A tyrosine on one of the target's strands is the landmark of this site, with a lysine just before it and a loop rich in basic and hydroxyl side chains just after. The target is a Mor transcription activator family protein from Vibrio (possibly a single domain of it), and the design is a helical minibinder of 84 residues. All the structures and binding effects here were computed, and only experiments could confirm them.

Target sequence: MKTSNITQTSILDNLDTTIMPKQVQELIELLGVNEAYEFICQFGGQVKYIAKSPQRTSLKTVIKPENLAVLCAHFGGITLEVPKREHFDRQIRNLQIKQASVDGASRSELALKYNLSIRQIGNIKNK

Starting binder: MSAEEYAREEIDKLRTPEEVRRLFIELAEGSGDEPGMNRFLSIMEDLFERFVARNPQFADIPADVLANEVYRSYQDYLRRKRAQ

Computed backbone of the complex, before any changes:
């Protein structure tokens, strides 16, 4: 197994997006997984107005210009109920647990670190 | 006179972003329901660009921040109305 240099960006590439809510999948299609995650981290659970013009939006600090134009074209002029980040965070946590288990961490260590039961750790490893 | 025509006439009289915010809150409260609010929001950016064309010193104000402030005020208004 290749264990070197897994970053936050690499772990996002390993998510199973097909089991996420349709609205989350839509944001990933428009923005790519990295910027969808960043947007959802910042605005998740909020109602966010999406500007019609990418030139007049505060989202420039979160979303690169080409993806911002796509987002504004798709949702511009309406409010968007931004999905919560839990759909990403749960999968990220589980991938981290699987990797740490491969690297030798015990179920007991993982349960303590992630504040989960040993049974929950076992279930995550078997998925 | 249509609500949109009224809004354009009123925006032309304004000189500050604070006046614009107050007008937009008035228009949002008059929208009636969530679809009406969404229709207002869809024209709000055009109204703001009209204001900026006359007052270009304010061109850097992000439209989405203003819209979110107006939307939040509208939601607070609805809560107060339901409490009465």
């Amino acid at each position: 197994m290749k264990t070197s240099n897994i970053t936050q960006t690499s772990i996002l590439d390993n998510l199973d997006t097909t089991i996420m809510p349709k609205q989350v999948q839509e944001l990933i299609e428009l923005l790519g997984v990295n910027e969808a995650y960043e947007f959802i981290c910042q605005f998740g659970g909020q109602v966010k107005y999406i500007a019609k013009s990418p030139q007049r939006t505060s989202l420039k600090t979160v979303i690169k210009p080409e993806n911002l134009a796509v987002l504004c074209a798709h949702f511009g002029g309406i409010t968007l109920e931004v999905p919560k980040r839990e759909h990403f965070d749960r999968q990220i946590r589980n991938l981290q647990i699987k990797q740490a288990s491969v690297d030798g961490a015990s179920r007991s260590e993982l349960a303590l670190k992630y504040n989960l039961s040993i049974r929950q750790i076992g279930n995550i490893k078997n998925k | 006179m249509s609500a949109e025509e009224y809004a354009r006439e009123e925006i032309d009289k304004l000189r500050t972003p604070e006046e614009v915010r107050r007008l937009f809150i008035e228009l949002a409260e008059g929208s009636g329901d969530e679809p009406g609010m969404n229709r207002f929001l869809s024209i709000m950016e055009d109204l703001f660009e009209r204001f900026v064309a006359r007052n270009p010193q304010f061109a850097d104000i992000p439209a989405d921040v203003l819209a979110n402030e107006v939307y939040r005020s509208y939601q607070d208004y609805l809560r107060r109305k339901r409490a009465q």

The binder approached that tyrosine, Tyr49, with helices 3 and 4, while the loop between them lay near the target's Arg56 and Ser58. Each step mutated the running best, initially the starting binder.

## Step 1: E45D+P62S

The binder's Glu45, in helix 3, hydrogen-bonded to the target's Tyr49 and Lys52 backbone and lay against Ala51 and Lys52. Pro62, in the binder's loop, rested on target Ser58. Together the mutations were predicted to be very harmful, and no reliable binding arrangement emerged. Aspartate may be too short to reach glutamate's partners, and serine may loosen the loop, but their effects could not be separated.

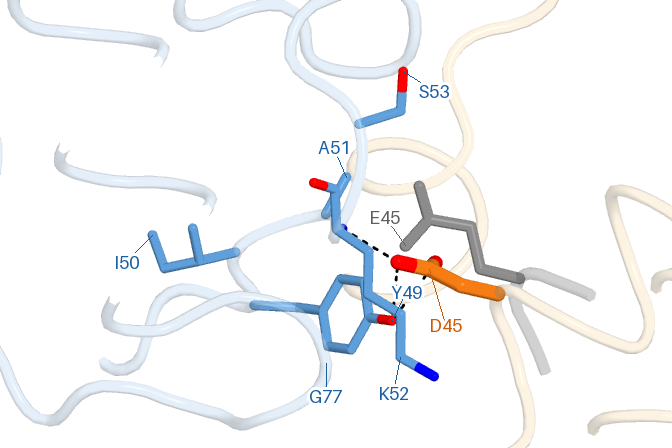
E45D near the target's Tyr49, Ala51, Lys52 and Ser53, with the old side chain gray, the new one orange and target residues blue. Only one of the repeated predictions is pictured each time, with dashes for its possible hydrogen bonds; a bond that most other predictions lack is treated as absent in the text.

## Step 2: N38H+D64E

Binder Asn38, in helix 3, had no lasting target contact. Asp64, in helix 4, formed a salt bridge with the target's Lys48 and nestled against Thr57 and Ser58, hydrogen-bonding to both. This variant was a much poorer predicted binder, with an uncertain placement. Glutamate keeps the charge, but its extra carbon could push the carboxylate past those partners. His38 might also have contributed.

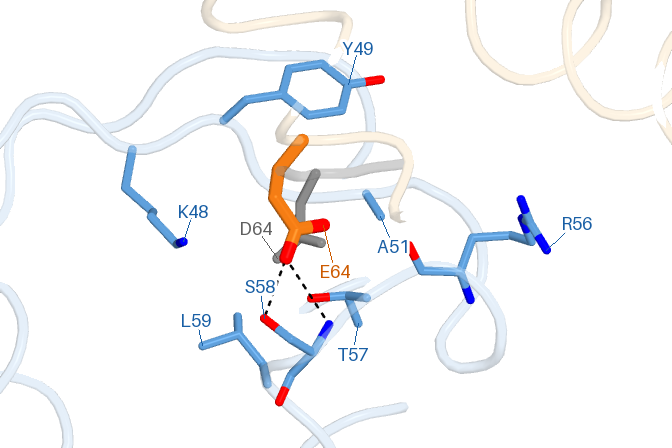
D64E beside the target's Lys48, Thr57 and Ser58.

## Step 3: Y71D

Further along helix 4, the binder's Tyr71 leaned on target Val47 and Thr79. Replacing it was predicted to be harmful, leaving the complex poorly defined. A small charged group probably cannot cover those methyl-bearing side chains as an aromatic ring does.

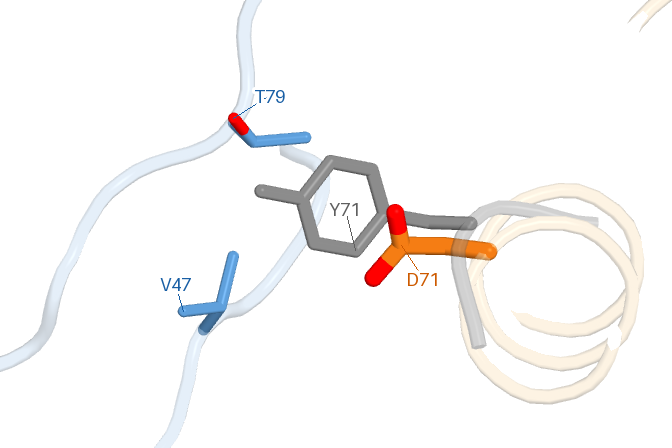
Y71D with the target's Val47 and Thr79.

## Step 4: E45F+A63K

Binder Glu45 bridged the target's Tyr49 and Lys52, while Ala63, at the start of helix 4, made a backbone-to-backbone hydrogen bond with target Arg56. The result was a far poorer predicted binder that could not be placed with confidence. Phenylalanine cannot reproduce glutamate's hydrogen bonds, and lysine brings positive charge toward an arginine. Either could be responsible.

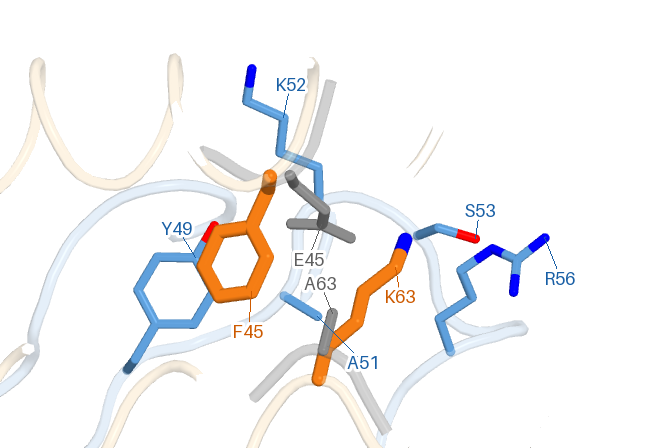
E45F+A63K laid onto the earlier design's pose, with the target's Tyr49, Lys52 and Arg56.

## Step 5: D64H+A67L

Both positions belong to binder helix 4, where Asp64 linked the target's Lys48, Thr57 and Ser58, and Ala67 sat against Tyr49. The pair was predicted to be strongly harmful, and the modelling settled on no dependable complex. Histidine gives up the negative charge, while leucine may crowd a space that suited a methyl group.

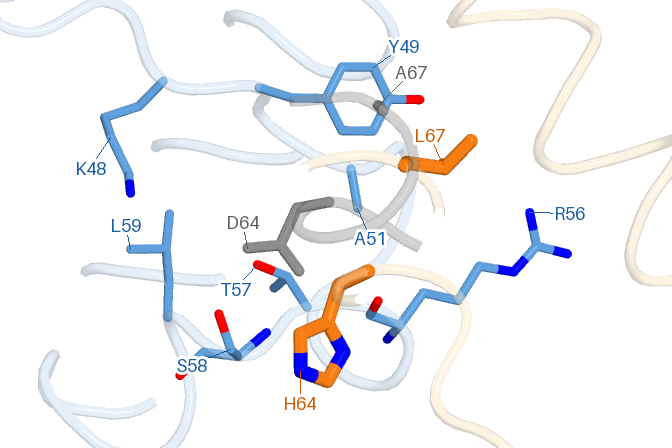
D64H+A67L near the target's Lys48, Tyr49, Thr57 and Ser58.

## Step 6: A3L+S73I

Neither Ala3 in binder helix 1 nor Ser73 in helix 4 touched the target consistently. Enlarging both gave a poorer predicted binder whose position on the target was uncertain. The contacts do not explain this, though an effect on the binder's own fold is possible.

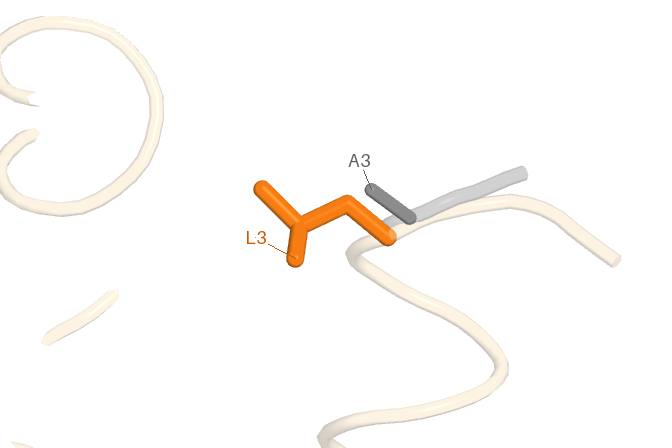
A3L, with no target residue close enough to be drawn.

## Step 7: D46Y

Asp46, in binder helix 3, only grazed the target's Lys52. Tyrosine here was predicted to be harmful. The ring found no stable partner, binder Asp64 stopped packing against target Ser58, and binder Asn68 lost its hydrogen bond to the target's Val47 backbone. Removing an acid near a lysine may have weakened the attraction between the surfaces.

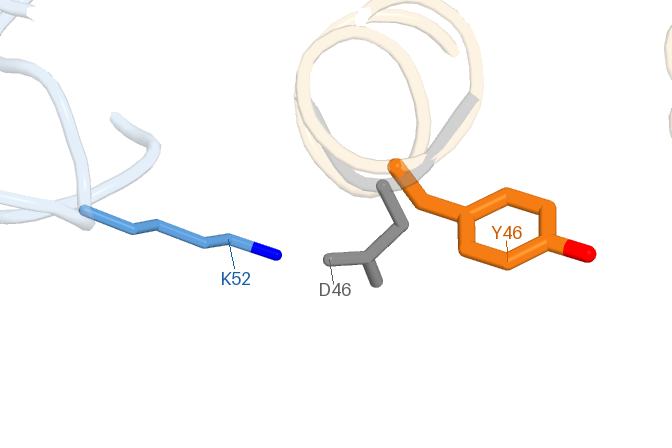
D46Y beside the target's Lys52.

## Step 8: N38D+N68D

Binder Asn38 had no regular partner. Asn68, in helix 4, lay against the target's Lys48 and Tyr49, hydrogen-bonding to Lys48 and to the backbone of Val47 and Tyr49. The double mutant was a much better predicted binder and became the running best.

Asp68 formed a salt bridge with Lys48 and kept the bond to the Tyr49 backbone, though not the one to Val47. Asp38 still made no persistent contact. Adding charge beside a lysine with almost no change in shape is an attractive explanation, but neither mutation was tested alone, so the credit belongs to the pair.

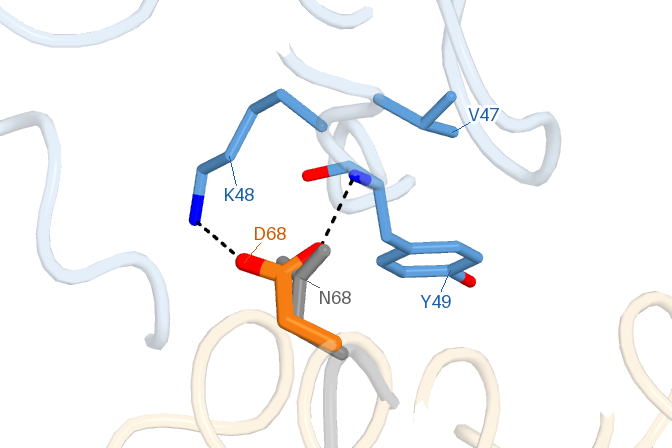
N68D with the target's Val47, Lys48 and Tyr49.

## Step 9: E45M

In the new running best, Glu45 lay against the target's Tyr49, Ala51 and Lys52, and hydrogen-bonded to Tyr49 and the backbone of Lys52 and Ser53. Methionine was predicted to be very harmful.

Met45 retained only the packing on Tyr49, and the binder shifted. Its residues 61 to 63 gained contacts, but Leu41 and Met44 left target Tyr49, and Ser42 lost its bond to target Lys52. Since methionine has roughly glutamate's reach, the carboxylate probably mattered for holding helix 3 in position.

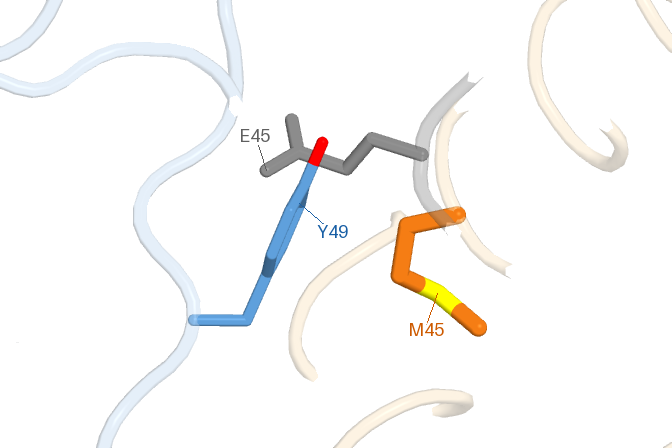
E45M beside the target's Tyr49, with the old binder laid onto the new pose.

## Step 10: D64I

The binder's Asp64 still joined target Lys48 to Thr57 and Ser58. Changing it alone produced a far poorer predicted binder with no trustworthy docking. Isoleucine can make neither the salt bridge nor the side-chain hydrogen bonds, so it likely left this polar pocket unsatisfied.

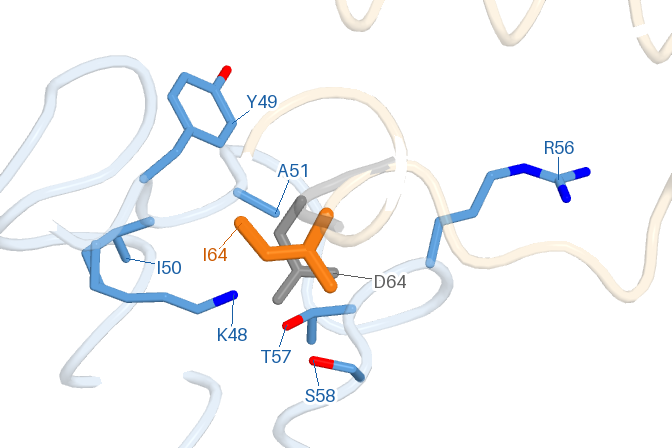
D64I laid onto the earlier design's pose, with the target's Lys48, Thr57 and Ser58.

## Step 11: A59D+D68V

Ala59, in the binder's loop, hydrogen-bonded through its backbone to target Arg56, and Asp68 engaged target Lys48 and the Tyr49 backbone. The combination was predicted to be severely harmful.

Asp59 merely brushed Arg56, and Val68 scarcely reached Tyr49. Binder Asp64 also lost its salt bridge, while Met44 and Glu45 stopped packing on Tyr49. New contacts from binder Met37 and Asp38 to the target's Ile78–Thr79 stretch did not compensate. Leaving Lys48 without its acidic partners is a plausible cause, although the loop mutation may share the blame.

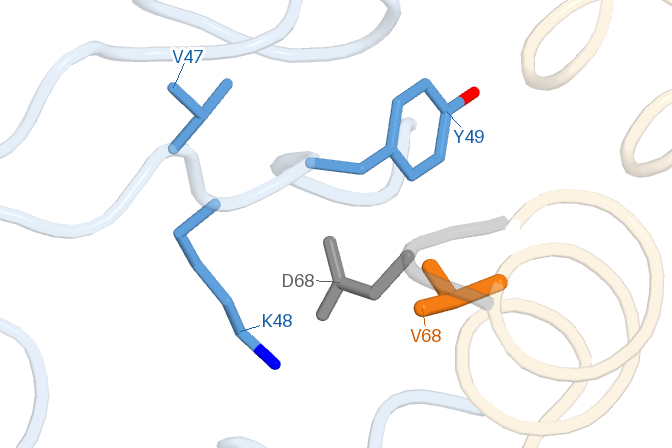
D68V with the target's Val47, Lys48 and Tyr49.

## Step 12: A67R

The methyl group of binder Ala67 rested against target Tyr49. Arginine made for a much poorer predicted binder, and the interface could no longer be modelled reliably. As with the earlier leucine, the likeliest problem is too much bulk where the helix approaches the ring.

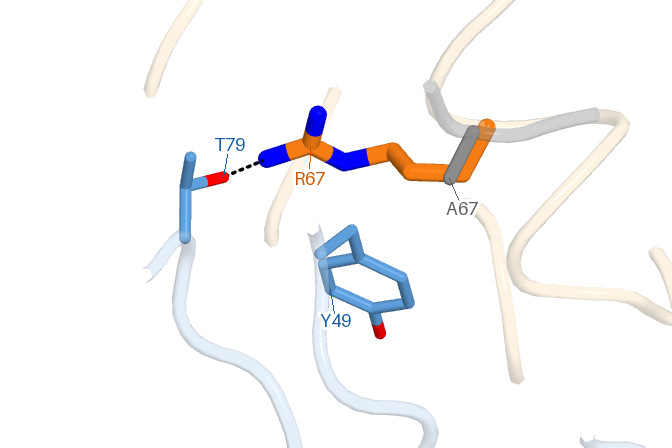
A67R near the target's Tyr49 and Thr79.

## Step 13: D64E

This mutation from step 2 returned by itself, again replacing the binder aspartate held among target Lys48, Thr57 and Ser58. It was predicted to be highly harmful, with no well-defined complex. Negative charge alone was therefore insufficient, which suggests that the pocket also demands aspartate's short reach.

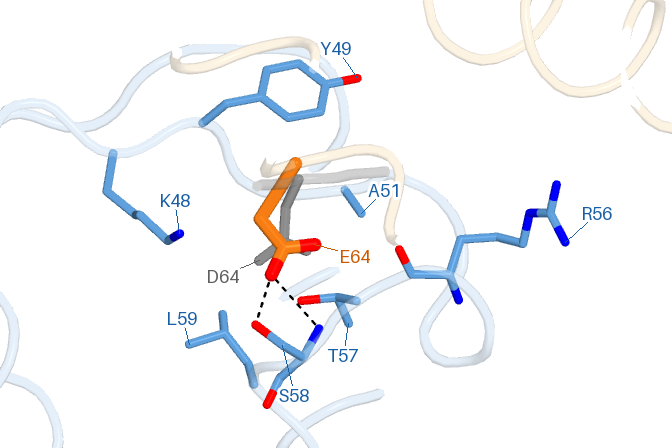
D64E among the target's Lys48, Arg56, Thr57 and Ser58.

## Step 14: E45L+D64K

Binder Glu45 bonded to target Tyr49 and the Lys52–Ser53 backbone, and Asp64 to Lys48, Thr57 and Ser58. Swapping both yielded a far poorer predicted binder whose orientation was unresolved. Leucine has no polar side-chain group, and lysine would probably repel Lys48. Both positions had already proved sensitive to single mutations.

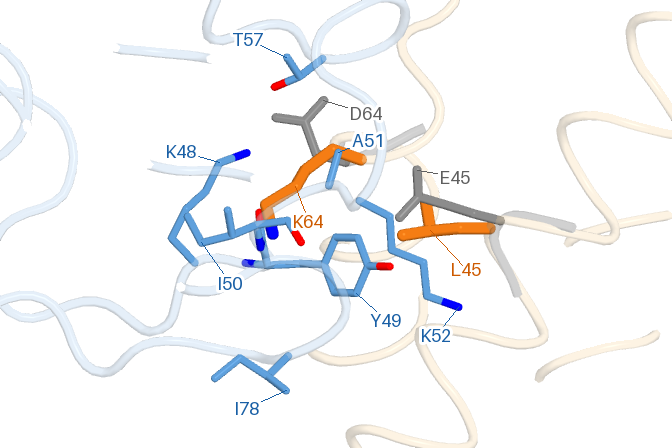
E45L+D64K laid onto the earlier design's pose, with the target's Lys48, Tyr49, Lys52 and Thr57.

## Step 15: E49A+D68P

The binder's Glu49, in helix 3, formed a salt bridge with target Arg56, as its Asp68 did with Lys48. These mutations were predicted to be very harmful, and no convincing bound structure remained. Both ion pairs were removed, and proline may also have distorted helix 4, so the importance of Glu49 alone stayed unknown.

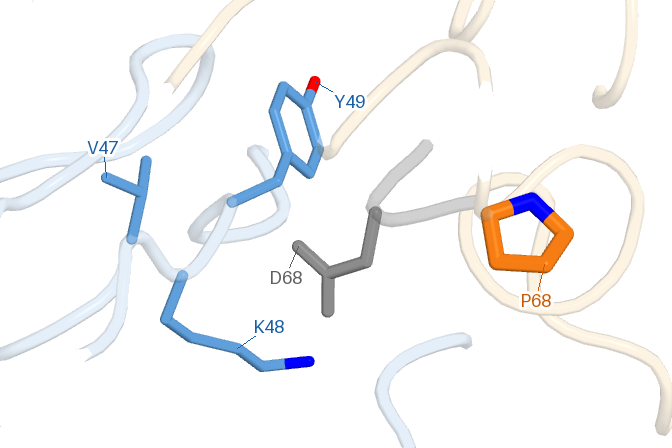
D68P laid onto the earlier design's pose, with the target's Val47, Lys48 and Tyr49.

## Step 16: L41V

Leu41, in binder helix 3, lay against target Tyr49. Valine was predicted to be harmless, scarcely changing the outcome, and the running best kept its leucine.

Val41 touched the target's Ile78 and Thr79 as well as Tyr49. Binder Asp46 gained a salt bridge to Lys52, and Ile61 and Pro62 picked up contacts with Arg56 and Thr57, while Met44 left Tyr49. A smaller aliphatic group seems to fit adequately, but the added contacts brought no predicted advantage.

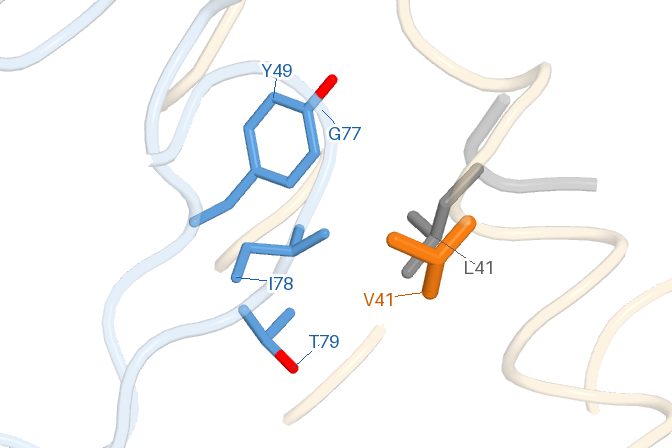
L41V with the target's Tyr49, Ile78 and Thr79.

## Step 17: L41F+S42Y

Beside Leu41 and its contact with target Tyr49, binder Ser42 made a backbone hydrogen bond to target Lys52. With both turned aromatic, the design was a poorer predicted binder. Phe41 touched Tyr49 and Thr79, and Tyr42 preserved the backbone bond, but binder Tyr71 lost contact with Thr79. Phe41 may have competed for that surface, although Tyr42 cannot be excluded as the cause.

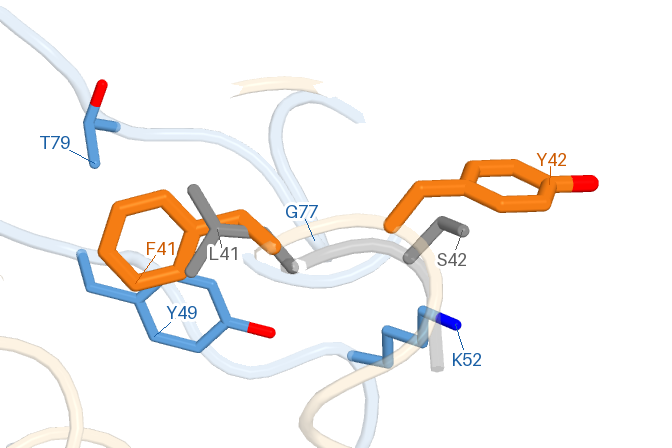
L41F+S42Y near the target's Tyr49, Lys52 and Thr79.

## Step 18: I61D

Ile61, in the binder's loop, had no consistent target contact. Aspartate was predicted to be helpful and was carried forward.

Asp61 only skimmed target Arg56. Elsewhere, binder Asp38 now lay against target Ile78 and hydrogen-bonded to Thr79 and its backbone, while binder Met44 left Tyr49 and Tyr71 left Thr79. Longer-range attraction to the arginine or a subtle change in the loop could be responsible, but the contacts do not settle the question.

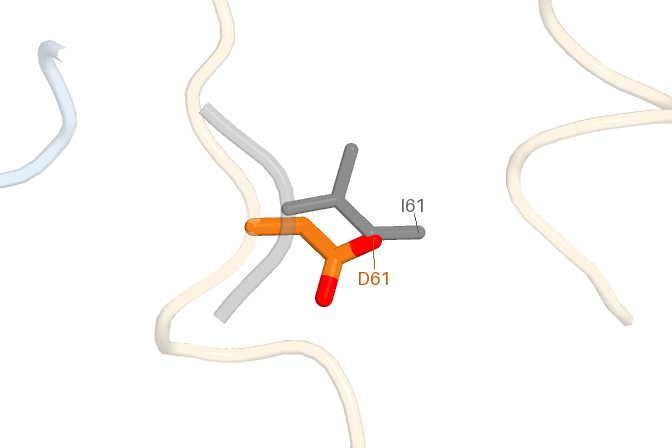
I61D, with no target residue close enough to be drawn.

## What the predictions favor

The overall best combined N38D+I61D+N68D. It was a much better predicted binder than the start, with a confidently modelled interface.

Final binder: MSAEEYAREEIDKLRTPEEVRRLFIELAEGSGDEPGMDRFLSIMEDLFERFVARNPQFADDPADVLADEVYRSYQDYLRRKRAQ

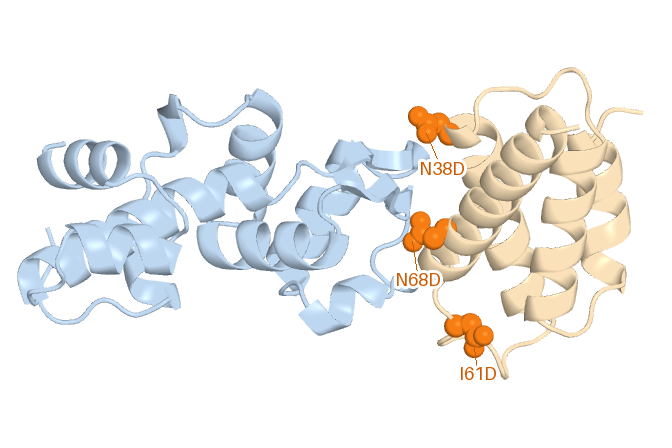
The final complex, with the target pale blue, the binder pale orange and side chains that differ from the start as orange spheres.

The predictions favored acidic side chains of the appropriate length around the target's Tyr49 and its basic neighbors. Binder Asp64, linking target Lys48, Thr57 and Ser58, tolerated none of the replacements tried, even glutamate. Binder Glu45 appeared to need its carboxylate for Tyr49 and the Lys52–Ser53 backbone. Binder Asp68, Glu49 and Asp46 paired with target Lys48, Arg56 and Lys52 respectively, although Asp68 and Glu49 were never tested singly. Aspartate was also favored at binder position 61, and at 38 in combination with 68.

For packing, the models preferred a small residue at binder position 67 and leucine or valine at 41, both against target Tyr49, plus tyrosine at 71 over target Val47. The changes to avoid were hydrophobic or basic replacements for the interface acids, bulk at 67, and aromatics at 41 and 42 together. Even distant positions were not automatically safe, and extra contacts did not reliably mean better predicted binding.